Target, the ESX-1 secretion-associated protein EspD from Actinomycetota: MSDLGQQVGDVSVPESTEEFYAREFTVFNPAGSVGVTCNGRGQISALMLEPEALTNDETLAEEIVAIAGLARAKQRMELRLFTLLSAEAQGRNPDPIDRFCRRTQKLPTPEEYQDMESAEFARRYPA

Starting binder, a nanobody (VHH): DVQLVESGGGLVQPGGSLRLSCAASESISPYSYMAWYRQGPGEQRELVAVIFGDGVLYYADSVKGRFTISRDNAKNMVYLLMSNLRPEDTAVYYCNRLFEDPWGQGTQVTVSS

Folding the sequences together gives this model.
């Protein structure tokens, strides 16, 4: 299934809400040992743990929650982009739609998501 | 704080080619979708092409098969290769992160018949 920009080569935007709902958005901790997937409906749908993640069990639950929060934020970022690209494809003006996305639904832009990810990683994984 | 500067526009005959460049002042976020837009005389700004990573996501119907968006992350560059240009491609072309503000000055492309 095509998604917004995770594929090598020629990809396309989802053409329908159902295609978007089927997309998956995965975030890993910097070590790659904890991964959480959020589907296009905003539901956490998978947890991936490498054995090395199990050696630090006092903080693991908090880490999973943090990574899950980022996966949900990433899905919300992509929901905004899907919504706006769909509007463009239908010949609608995306500006008022984006104001609703950003101000009412609080969907993050890519820069806002990057800031959230960076802040969370800096707080949890100091150098 | 990332600045994007468009260049490579000019006067070209119908059927000609141009390559537009978009130079970023620093590395572009890995989460950013990059886009070319254009605005013809008296027209509203139109989305032309979108790329994420090295995957092309969108071309406007009016440019499919003639325009190619590409990206060189090592050089912080986004390109638009325009082939088989037509008078209706005359516009100011803008590079930006998809659906973001603010806009640069753009680069003028004029296709004279």
């Amino acid at each position: 299934m095509s998604d917004l920009g995770q594929q090598v080569g020629d990809v396309s935007v989802p053409e329908s809400t159902e295609e978007f709902y089927a997309r998956e958005f995965t975030v890993f901790n910097p070590a790659g040992s904890v991964g959480v997937t959020c589907n296009g409906r905003g539901q956490i749908s998978a947890l991936m743990l490498e054995p090395e993640a199990l050696t630090n069990d006092e903080t693991l639950a908090e880490e999973i929650v943090a990574i899950a929060g980022l996966a949900r934020a990433k899905q919300r970022m992509e929901l905004r982009l899907f919504t706006l690209l769909s509007a463009e494809a239908q010949g609608r003006n995306p500006d008022p739609i984006d104001r609703f996305c950003r101000r009412t639904q609080k969907l993050p832009t890519p820069e806002e998501y990057q800031d959230m990810e960076s802040a969370e990683f800096a707080r949890r994984y100091p150098a | 704080d990332v600045q994007l500067v468009e260049s490579g526009g000019g006067l070209v005959q119908p059927g000609g080619s141009l390559r537009l460049s978009c130079a970023a002042s620093e590395s572009i976020s890995p989460y950013s979708y990059m886009a070319w837009y254009r605005q013809g005389p008296g027209e509203q700004r139109e989305l032309v092409a979108v790329i994420f990573g090295d995957g092309v996501l969108y071309y406007a119907d009016s440019v499919k098969g003639r325009f190619t968006i590409s990206r060189d992350n090592a050089k912080n560059m986004v390109y638009l290769l325009m082939s088989n240009l037509r008078p209706e491609d005359t516009a100011v072309y803008y590079c930006n992160r998809l659906f973001e503000d603010p806009w640069g000055q753009g680069t003028q492309v004029t296709v004279s018949s």

The site was largely helical, with hydrophobic target residues such as Leu81, Leu84 and Leu85 lying among charged ones, including Glu78, Glu88, Glu111 and Glu117. A target loop around Val11 bordered it. Both chains are numbered sequentially, without an antibody numbering scheme. All structures, and every gain, loss or unchanged result described here, were computed rather than measured.

## Variant 1

Changing leucine 98 to isoleucine in CDR3 ranked far worse than the starting design. The leucine had packed against target Leu85, whereas the variant had no reliable docking. Branching closer to the backbone may have fitted poorly here, despite the similar hydrophobicity.

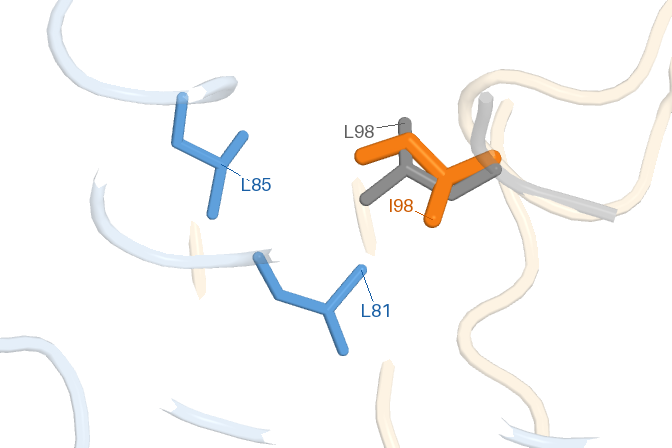
Leucine 98 to isoleucine near target Leu81 and Leu85, with the old side chain gray, the new one orange and target residues blue. In every panel, a dashed line is a polar contact in that particular model; the description keeps to bonds found in a majority of the models.

## Variant 2

Phenylalanine 52 to glutamine with aspartate 54 to glycine, both in CDR2, ranked worse. The glutamine grazed target Glu78, where the phenylalanine had made no steady contact, and the glycine gave up a faint contact with target Val8. Binder Ser32 gained a hydrogen bond to target Glu111, but binder Tyr33 stopped packing on Glu78 and binder Phe99 lost its backbone hydrogen bond to Arg80. These indirect losses may have accounted for the decline.

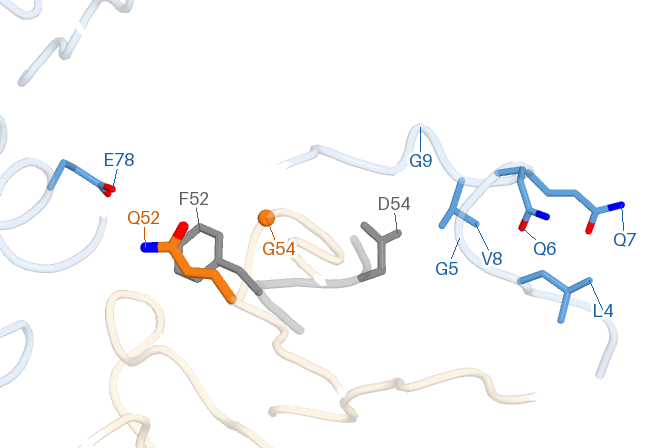
Phenylalanine 52 to glutamine and aspartate 54 to glycine, with target residues Leu4 through Gly9 and Glu78.

## Variant 3

The pairing of aspartate 54 to valine and valine 56 to isoleucine ranked far worse. The original CDR2 residues had only brushed the target loop, at Val8 and at Asp10 and Val11 respectively. Such light contacts did not explain why the variant could not be placed with confidence.

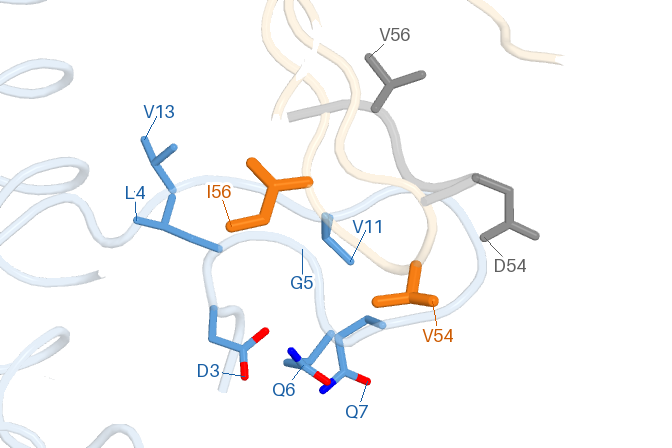
Aspartate 54 to valine and valine 56 to isoleucine, overlaid on the earlier pose near target Gln7, Val11 and Val13.

## Variant 4

Substituting phenylalanine 99 to threonine and glutamate 100 to isoleucine in CDR3 gave a far worse rank. The phenylalanine had packed on target Leu84, Leu85, Glu88 and Pro94, with a backbone hydrogen bond to Arg80, while the glutamate lay against Thr109. No dependable pose remained. Threonine was plausibly too small to replace the ring, although the two effects were not separated.

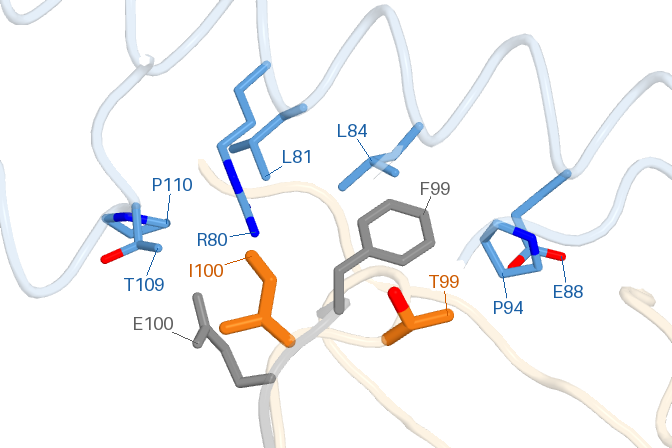
Phenylalanine 99 to threonine and glutamate 100 to isoleucine, with target Arg80, Leu84, Pro94 and Thr109.

## Variant 5

On its own, aspartate 54 to glycine ranked far worse. Its docking was uncertain, which the loss of a marginal contact with target Val8 could hardly explain. The aspartate may have helped to shape CDR2. The same substitution had cost less alongside Gln52, so its effect appeared to depend on context.

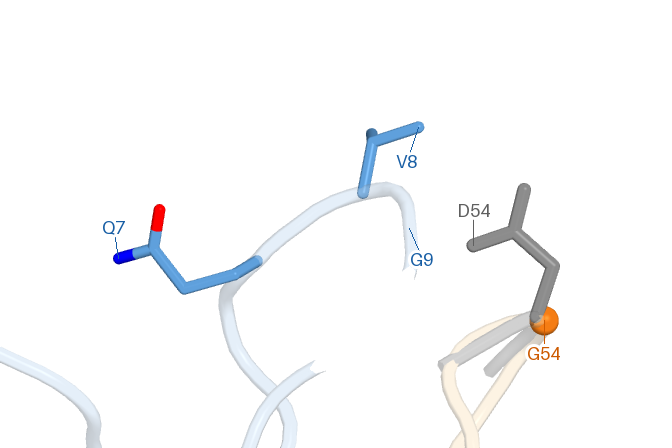
Aspartate 54 to glycine, overlaid on the earlier pose beside target Gln7, Val8 and Gly9.

## Variant 6

Tyrosine 31 to phenylalanine in CDR1, combined with arginine 97 to histidine in CDR3, ranked far worse. The tyrosine had packed on target Lys74, Met77, Tyr113, Gln114 and Glu117 and hydrogen-bonded to Glu117, and the arginine had formed a salt bridge with target Glu111. Phenylalanine lacks the hydroxyl, and histidine is shorter than arginine and mostly neutral. Either change could have left the model without a settled pose.

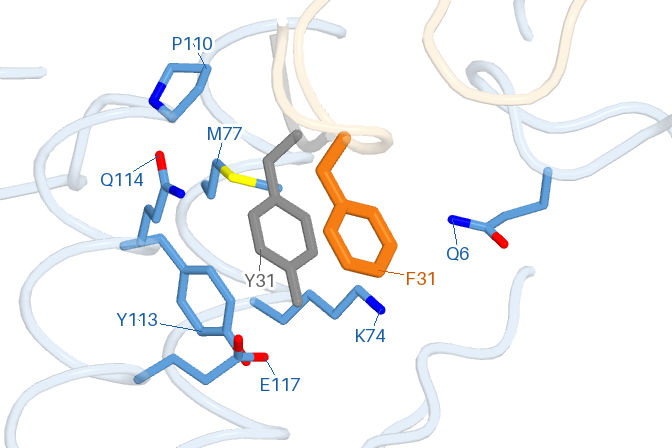
Tyrosine 31 to phenylalanine, overlaid on the earlier pose among target Lys74, Met77, Tyr113, Gln114 and Glu117.

## Variant 7

With serine 29 to threonine and tyrosine 31 to asparagine, the design ranked far worse and had no credible placement. The serine had hydrogen-bonded to target Gln114. Threonine retains a hydroxyl, whereas asparagine cannot cover the surface of a tyrosine ring, making position 31 the likelier cause.

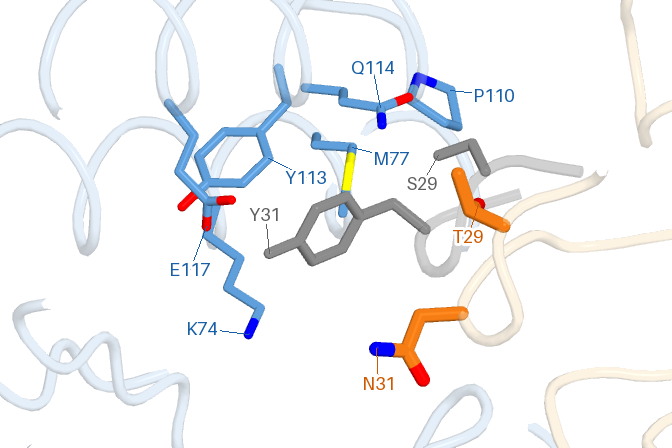
Serine 29 to threonine and tyrosine 31 to asparagine, overlaid on the earlier pose near target Met77, Gln114 and Glu117.

## Variant 8

Serine 32 to histidine together with phenylalanine 99 to methionine ranked far worse, and the complex was not confidently modelled. The serine, in CDR1, had lightly touched target Pro110. Histidine might have crowded that spot, or flexible methionine might have been a poor replacement for the ring against target Leu84 and Pro94.

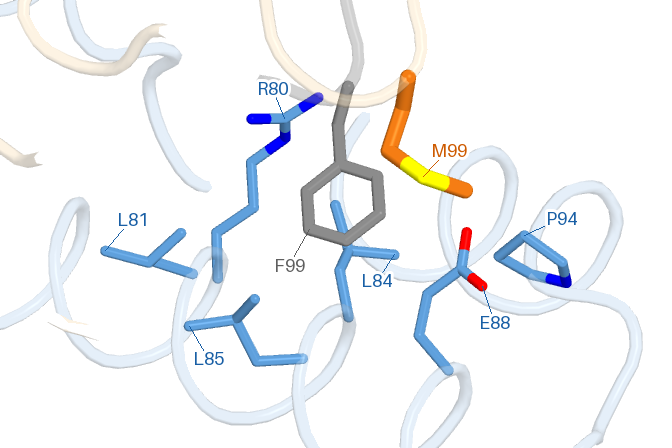
Phenylalanine 99 to methionine, with target Arg80, Leu84, Leu85, Glu88 and Pro94.

## Variant 9

Leucine 98 to methionine ranked worse. Packing on target Leu85 gave way to glancing contacts with Leu81, Leu85 and Glu88. Binder Tyr31 and Glu100 gained packing on target Pro110, but this apparently did not compensate. Like isoleucine, methionine suggested that hydrophobicity alone was insufficient here.

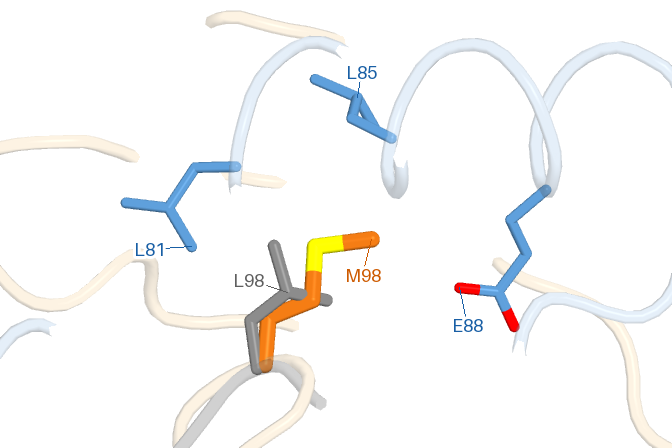
Leucine 98 to methionine beside target Leu81, Leu85 and Glu88.

## Variant 10

The CDR1 substitutions serine 29 to leucine and tyrosine 33 to leucine ranked far worse. The serine had hydrogen-bonded to target Gln114, and the tyrosine had hydrogen-bonded to target Glu78 while packing on it and Leu81. Leucine side chains could supply neither bond, which may be why no clear pose emerged.

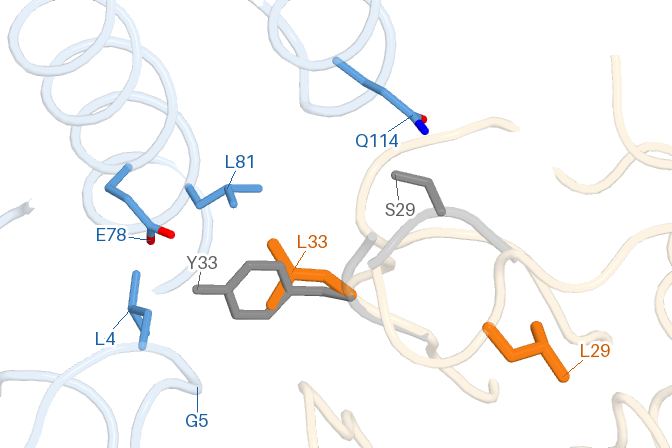
Serine 29 to leucine and tyrosine 33 to leucine, overlaid on the earlier pose near target Glu78, Leu81 and Gln114.

## Variant 11

Aspartate 54 to leucine plus phenylalanine 99 to tryptophan ranked far worse, leaving the binder's position unresolved. Tryptophan may have been too bulky for the phenylalanine's place by target Leu84 and Pro94. However, every variant lacking binder Asp54 had fared poorly, so the larger ring could not be singled out.

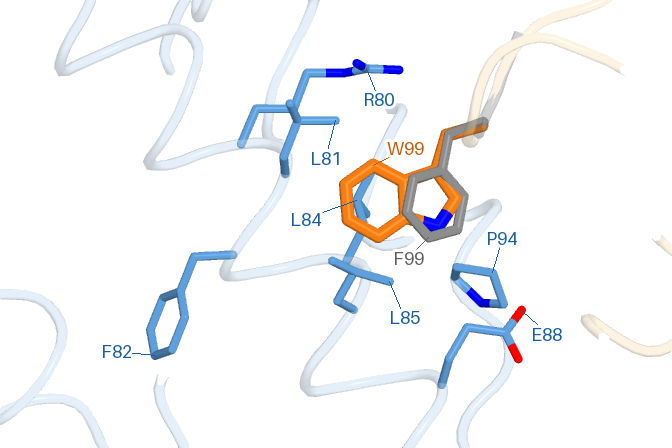
Phenylalanine 99 to tryptophan, overlaid on the earlier pose among target Arg80, Leu84, Leu85 and Pro94.

## Variant 12

Valine 56 to isoleucine alone ranked about the same and was not retained. Faint contacts with target Asp10 and Val11 became packing on Val11, without evident benefit. This tolerance pointed to the substitution of binder Asp54 as the main liability in variant 3.

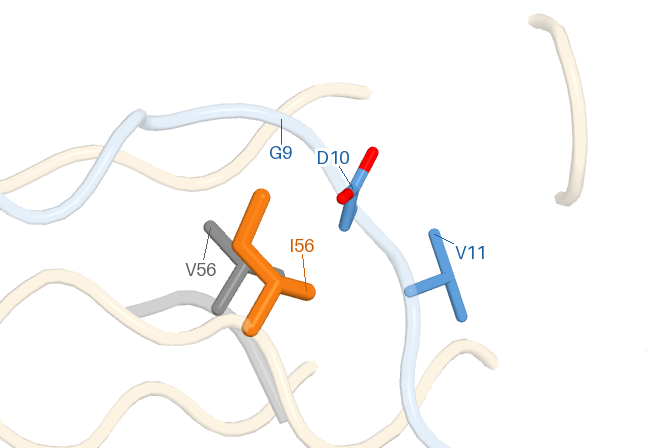
Valine 56 to isoleucine beside target Gly9, Asp10 and Val11.

## Variant 13

Serine 29 to threonine with leucine 57 to arginine ranked better, and this became the working design. The threonine kept the hydrogen bond to target Gln114 and added packing on Gln114 and Pro110, consistent with its extra methyl group. In CDR2, the leucine's packing on target Val11 was exchanged for a slight contact between arginine and the oppositely charged Asp10. The pose shifted, and binder Tyr31 gained packing on target Pro110. Neither substitution could be credited alone.

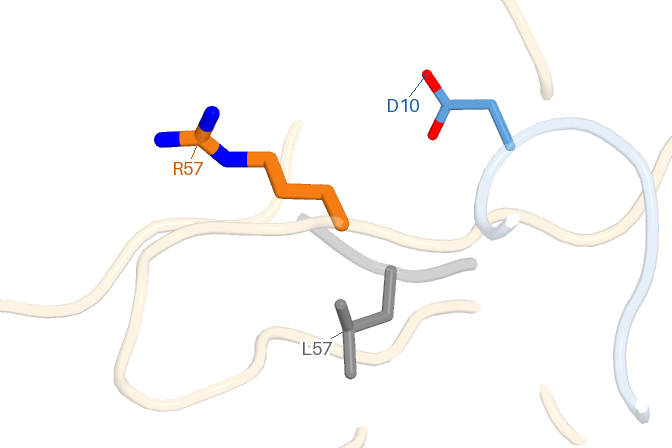
Leucine 57 to arginine near target Asp10, with the old binder overlaid on the new pose.

## Variant 14

In that background, leucine 98 to tyrosine ranked better and was carried forward. Where leucine had packed on target Leu85, tyrosine packed on Leu84, Leu85 and Glu88, and hydrogen-bonded to Glu88 and to the backbone of both leucines. A ring bearing a hydroxyl probably suited this mixed surface in a way that isoleucine and methionine, tested in the earlier background, could not. Binder Tyr58 also gained packing on target Leu85 and Ala89, while binder Phe99 traded Leu85 for Asp98.

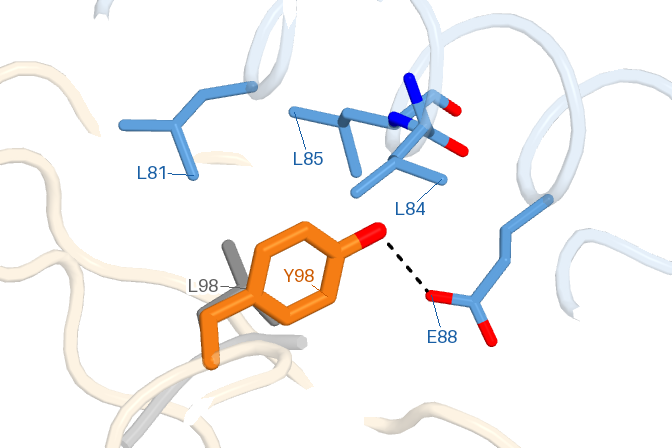
Leucine 98 to tyrosine, with target Leu81, Leu84, Leu85 and Glu88.

## Variant 15

Adding phenylalanine 52 to methionine and phenylalanine 99 to tyrosine ranked better, and both entered the working design. Phe52 had by then packed on target Val13 and Leu85, whereas methionine only skimmed Leu85. Tyr99 kept the backbone hydrogen bond to target Arg80 and the packing on Leu84, Pro94 and Asp98, and it added packing and a hydrogen bond at Asp95. Binder positions 98 and 99 both ceased packing on target Glu88. The new bond offered a plausible explanation, but the substitutions were not tested separately.

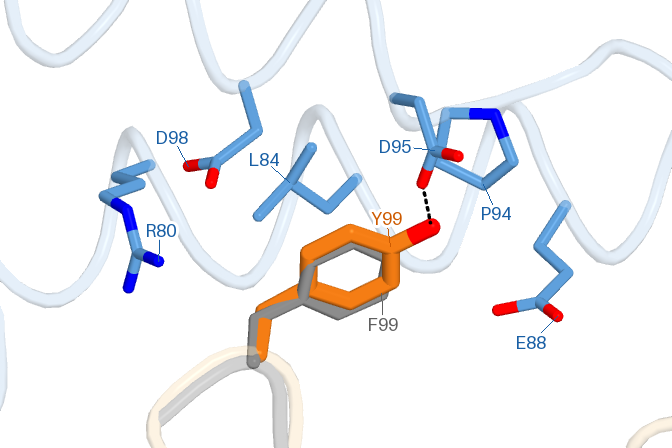
Phenylalanine 99 to tyrosine, with target Arg80, Leu84, Pro94, Asp95 and Asp98.

## Variant 16

Tyrosine 31 to serine and tyrosine 58 to histidine together ranked far worse than the working design. Serine retained only target Met77 from the tyrosine's broad contact and lost the bond to Glu117. In CDR2, Tyr58 had spanned target Val11 through Pro14 as well as Leu85 and Ala89, whereas histidine only packed on Val13 and hydrogen-bonded to its backbone. Framework Tyr37 also lost a hydrogen bond to target Glu88. Reduced coverage at both positions probably contributed.

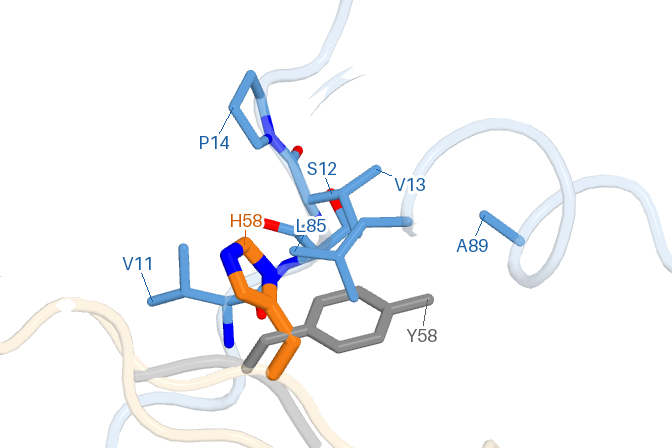
Tyrosine 58 to histidine, with target Val11 through Pro14, Leu85 and Ala89.

## Variant 17

The single substitution tyrosine 33 to lysine ranked far worse and yielded no trustworthy pose. Although lysine could in principle pair with target Glu78, it lacks the ring that had packed on Glu78 and Leu81. Together with the earlier leucine variant, this suggested a need for both a flat surface and a hydrogen-bonding group.

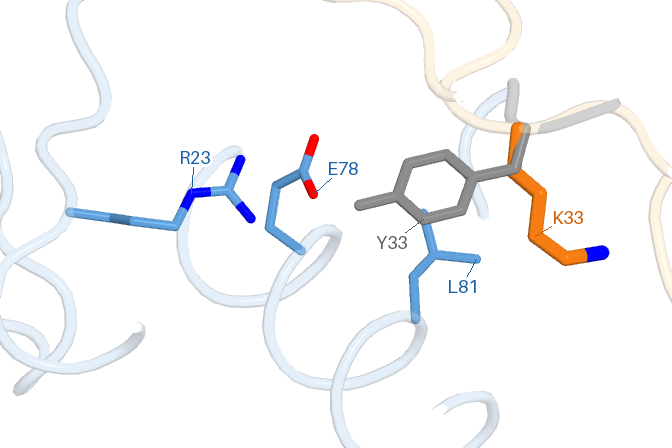
Tyrosine 33 to lysine, overlaid on the earlier pose near target Arg23, Glu78 and Leu81.

## Variant 18

Valine 56 to isoleucine with glutamate 100 to proline ranked worse. Position 56 exchanged a faint contact with target Leu4 for one with Ser12. The glutamate had packed on target Pro110 and hydrogen-bonded to the backbone of Glu111, despite the nearby like charge, but proline held no steady contact. Binder Tyr58 lost packing on target Ser12, and new contacts from binder Thr29, Ser32 and Tyr37 did not rescue the variant. Because Ile56 had been neutral earlier, proline was the likelier cause.

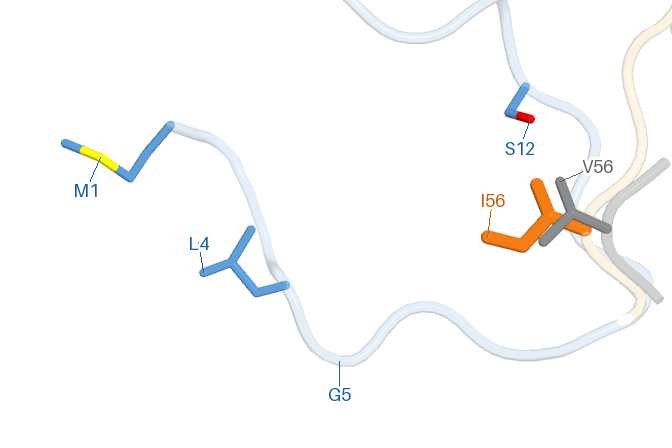
Valine 56 to isoleucine, with target Met1, Leu4, Gly5 and Ser12.

## Variant 19

Glutamate 100 to histidine ranked far worse. It removed the like-charge pairing with target Glu111, but histidine only grazed that residue and lost the backbone bond and the packing on Pro110. Binder Ser32 gained a hydrogen bond to Glu111, while binder Tyr37 and Tyr99 lost theirs to target Glu88 and Arg80, and binder Tyr58 came off Ser12. The glutamate therefore seemed to help seat the wider interface.

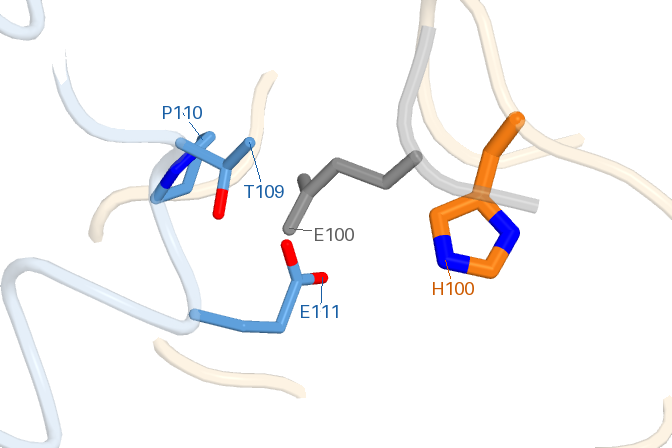
Glutamate 100 to histidine beside target Thr109, Pro110 and Glu111.

## Final design and the target's preferences

The best design was variant 15: DVQLVESGGGLVQPGGSLRLSCAASESITPYSYMAWYRQGPGEQRELVAVIMGDGVRYYADSVKGRFTISRDNAKNMVYLLMSNLRPEDTAVYYCNRYYEDPWGQGTQVTVSS

It carried Thr29, Met52, Arg57, Tyr98 and Tyr99, ranked far better than the start, and had a confidently predicted interface.

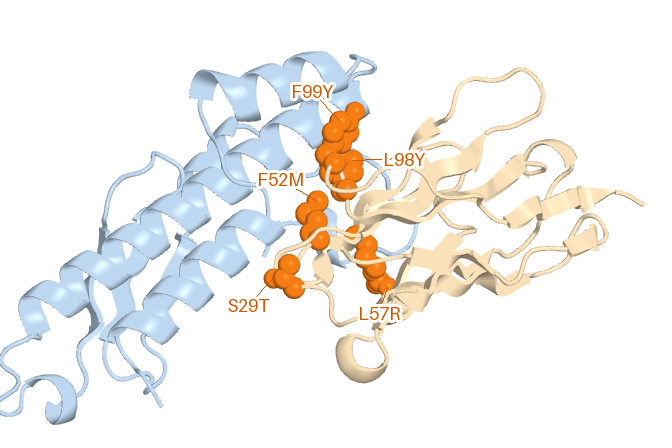
The whole final complex, with the target pale blue, the binder pale orange and side chains differing from the start shown as orange spheres.

The predictions favored tyrosines that combined packing with hydrogen bonds to the target's acidic residues. Binder Tyr31 served target Glu117 and the surface around Met77, Tyr33 served Glu78 and Leu81, Tyr98 served Leu84, Leu85 and Glu88, and Tyr99 served Pro94 and Asp95. Binder Tyr58 bridged the target's Val11 loop and the helix bearing Leu85, while framework Tyr37 and Leu47 met target Glu88. Around target Pro110, Glu111 and Gln114, the favored binder had a small hydroxyl-bearing residue at 29, a salt-bridging arginine at 97 and glutamate at 100, although the evidence for 29, 31, 58, 97 and 99 came only from paired substitutions.

The predictions disfavored smaller or nonaromatic replacements for the interface rings at 31, 33, 58 and 99, and isoleucine or methionine at 98. They also argued against replacing Asp54 merely because it made little contact, or Glu100 merely because it lay near a like charge.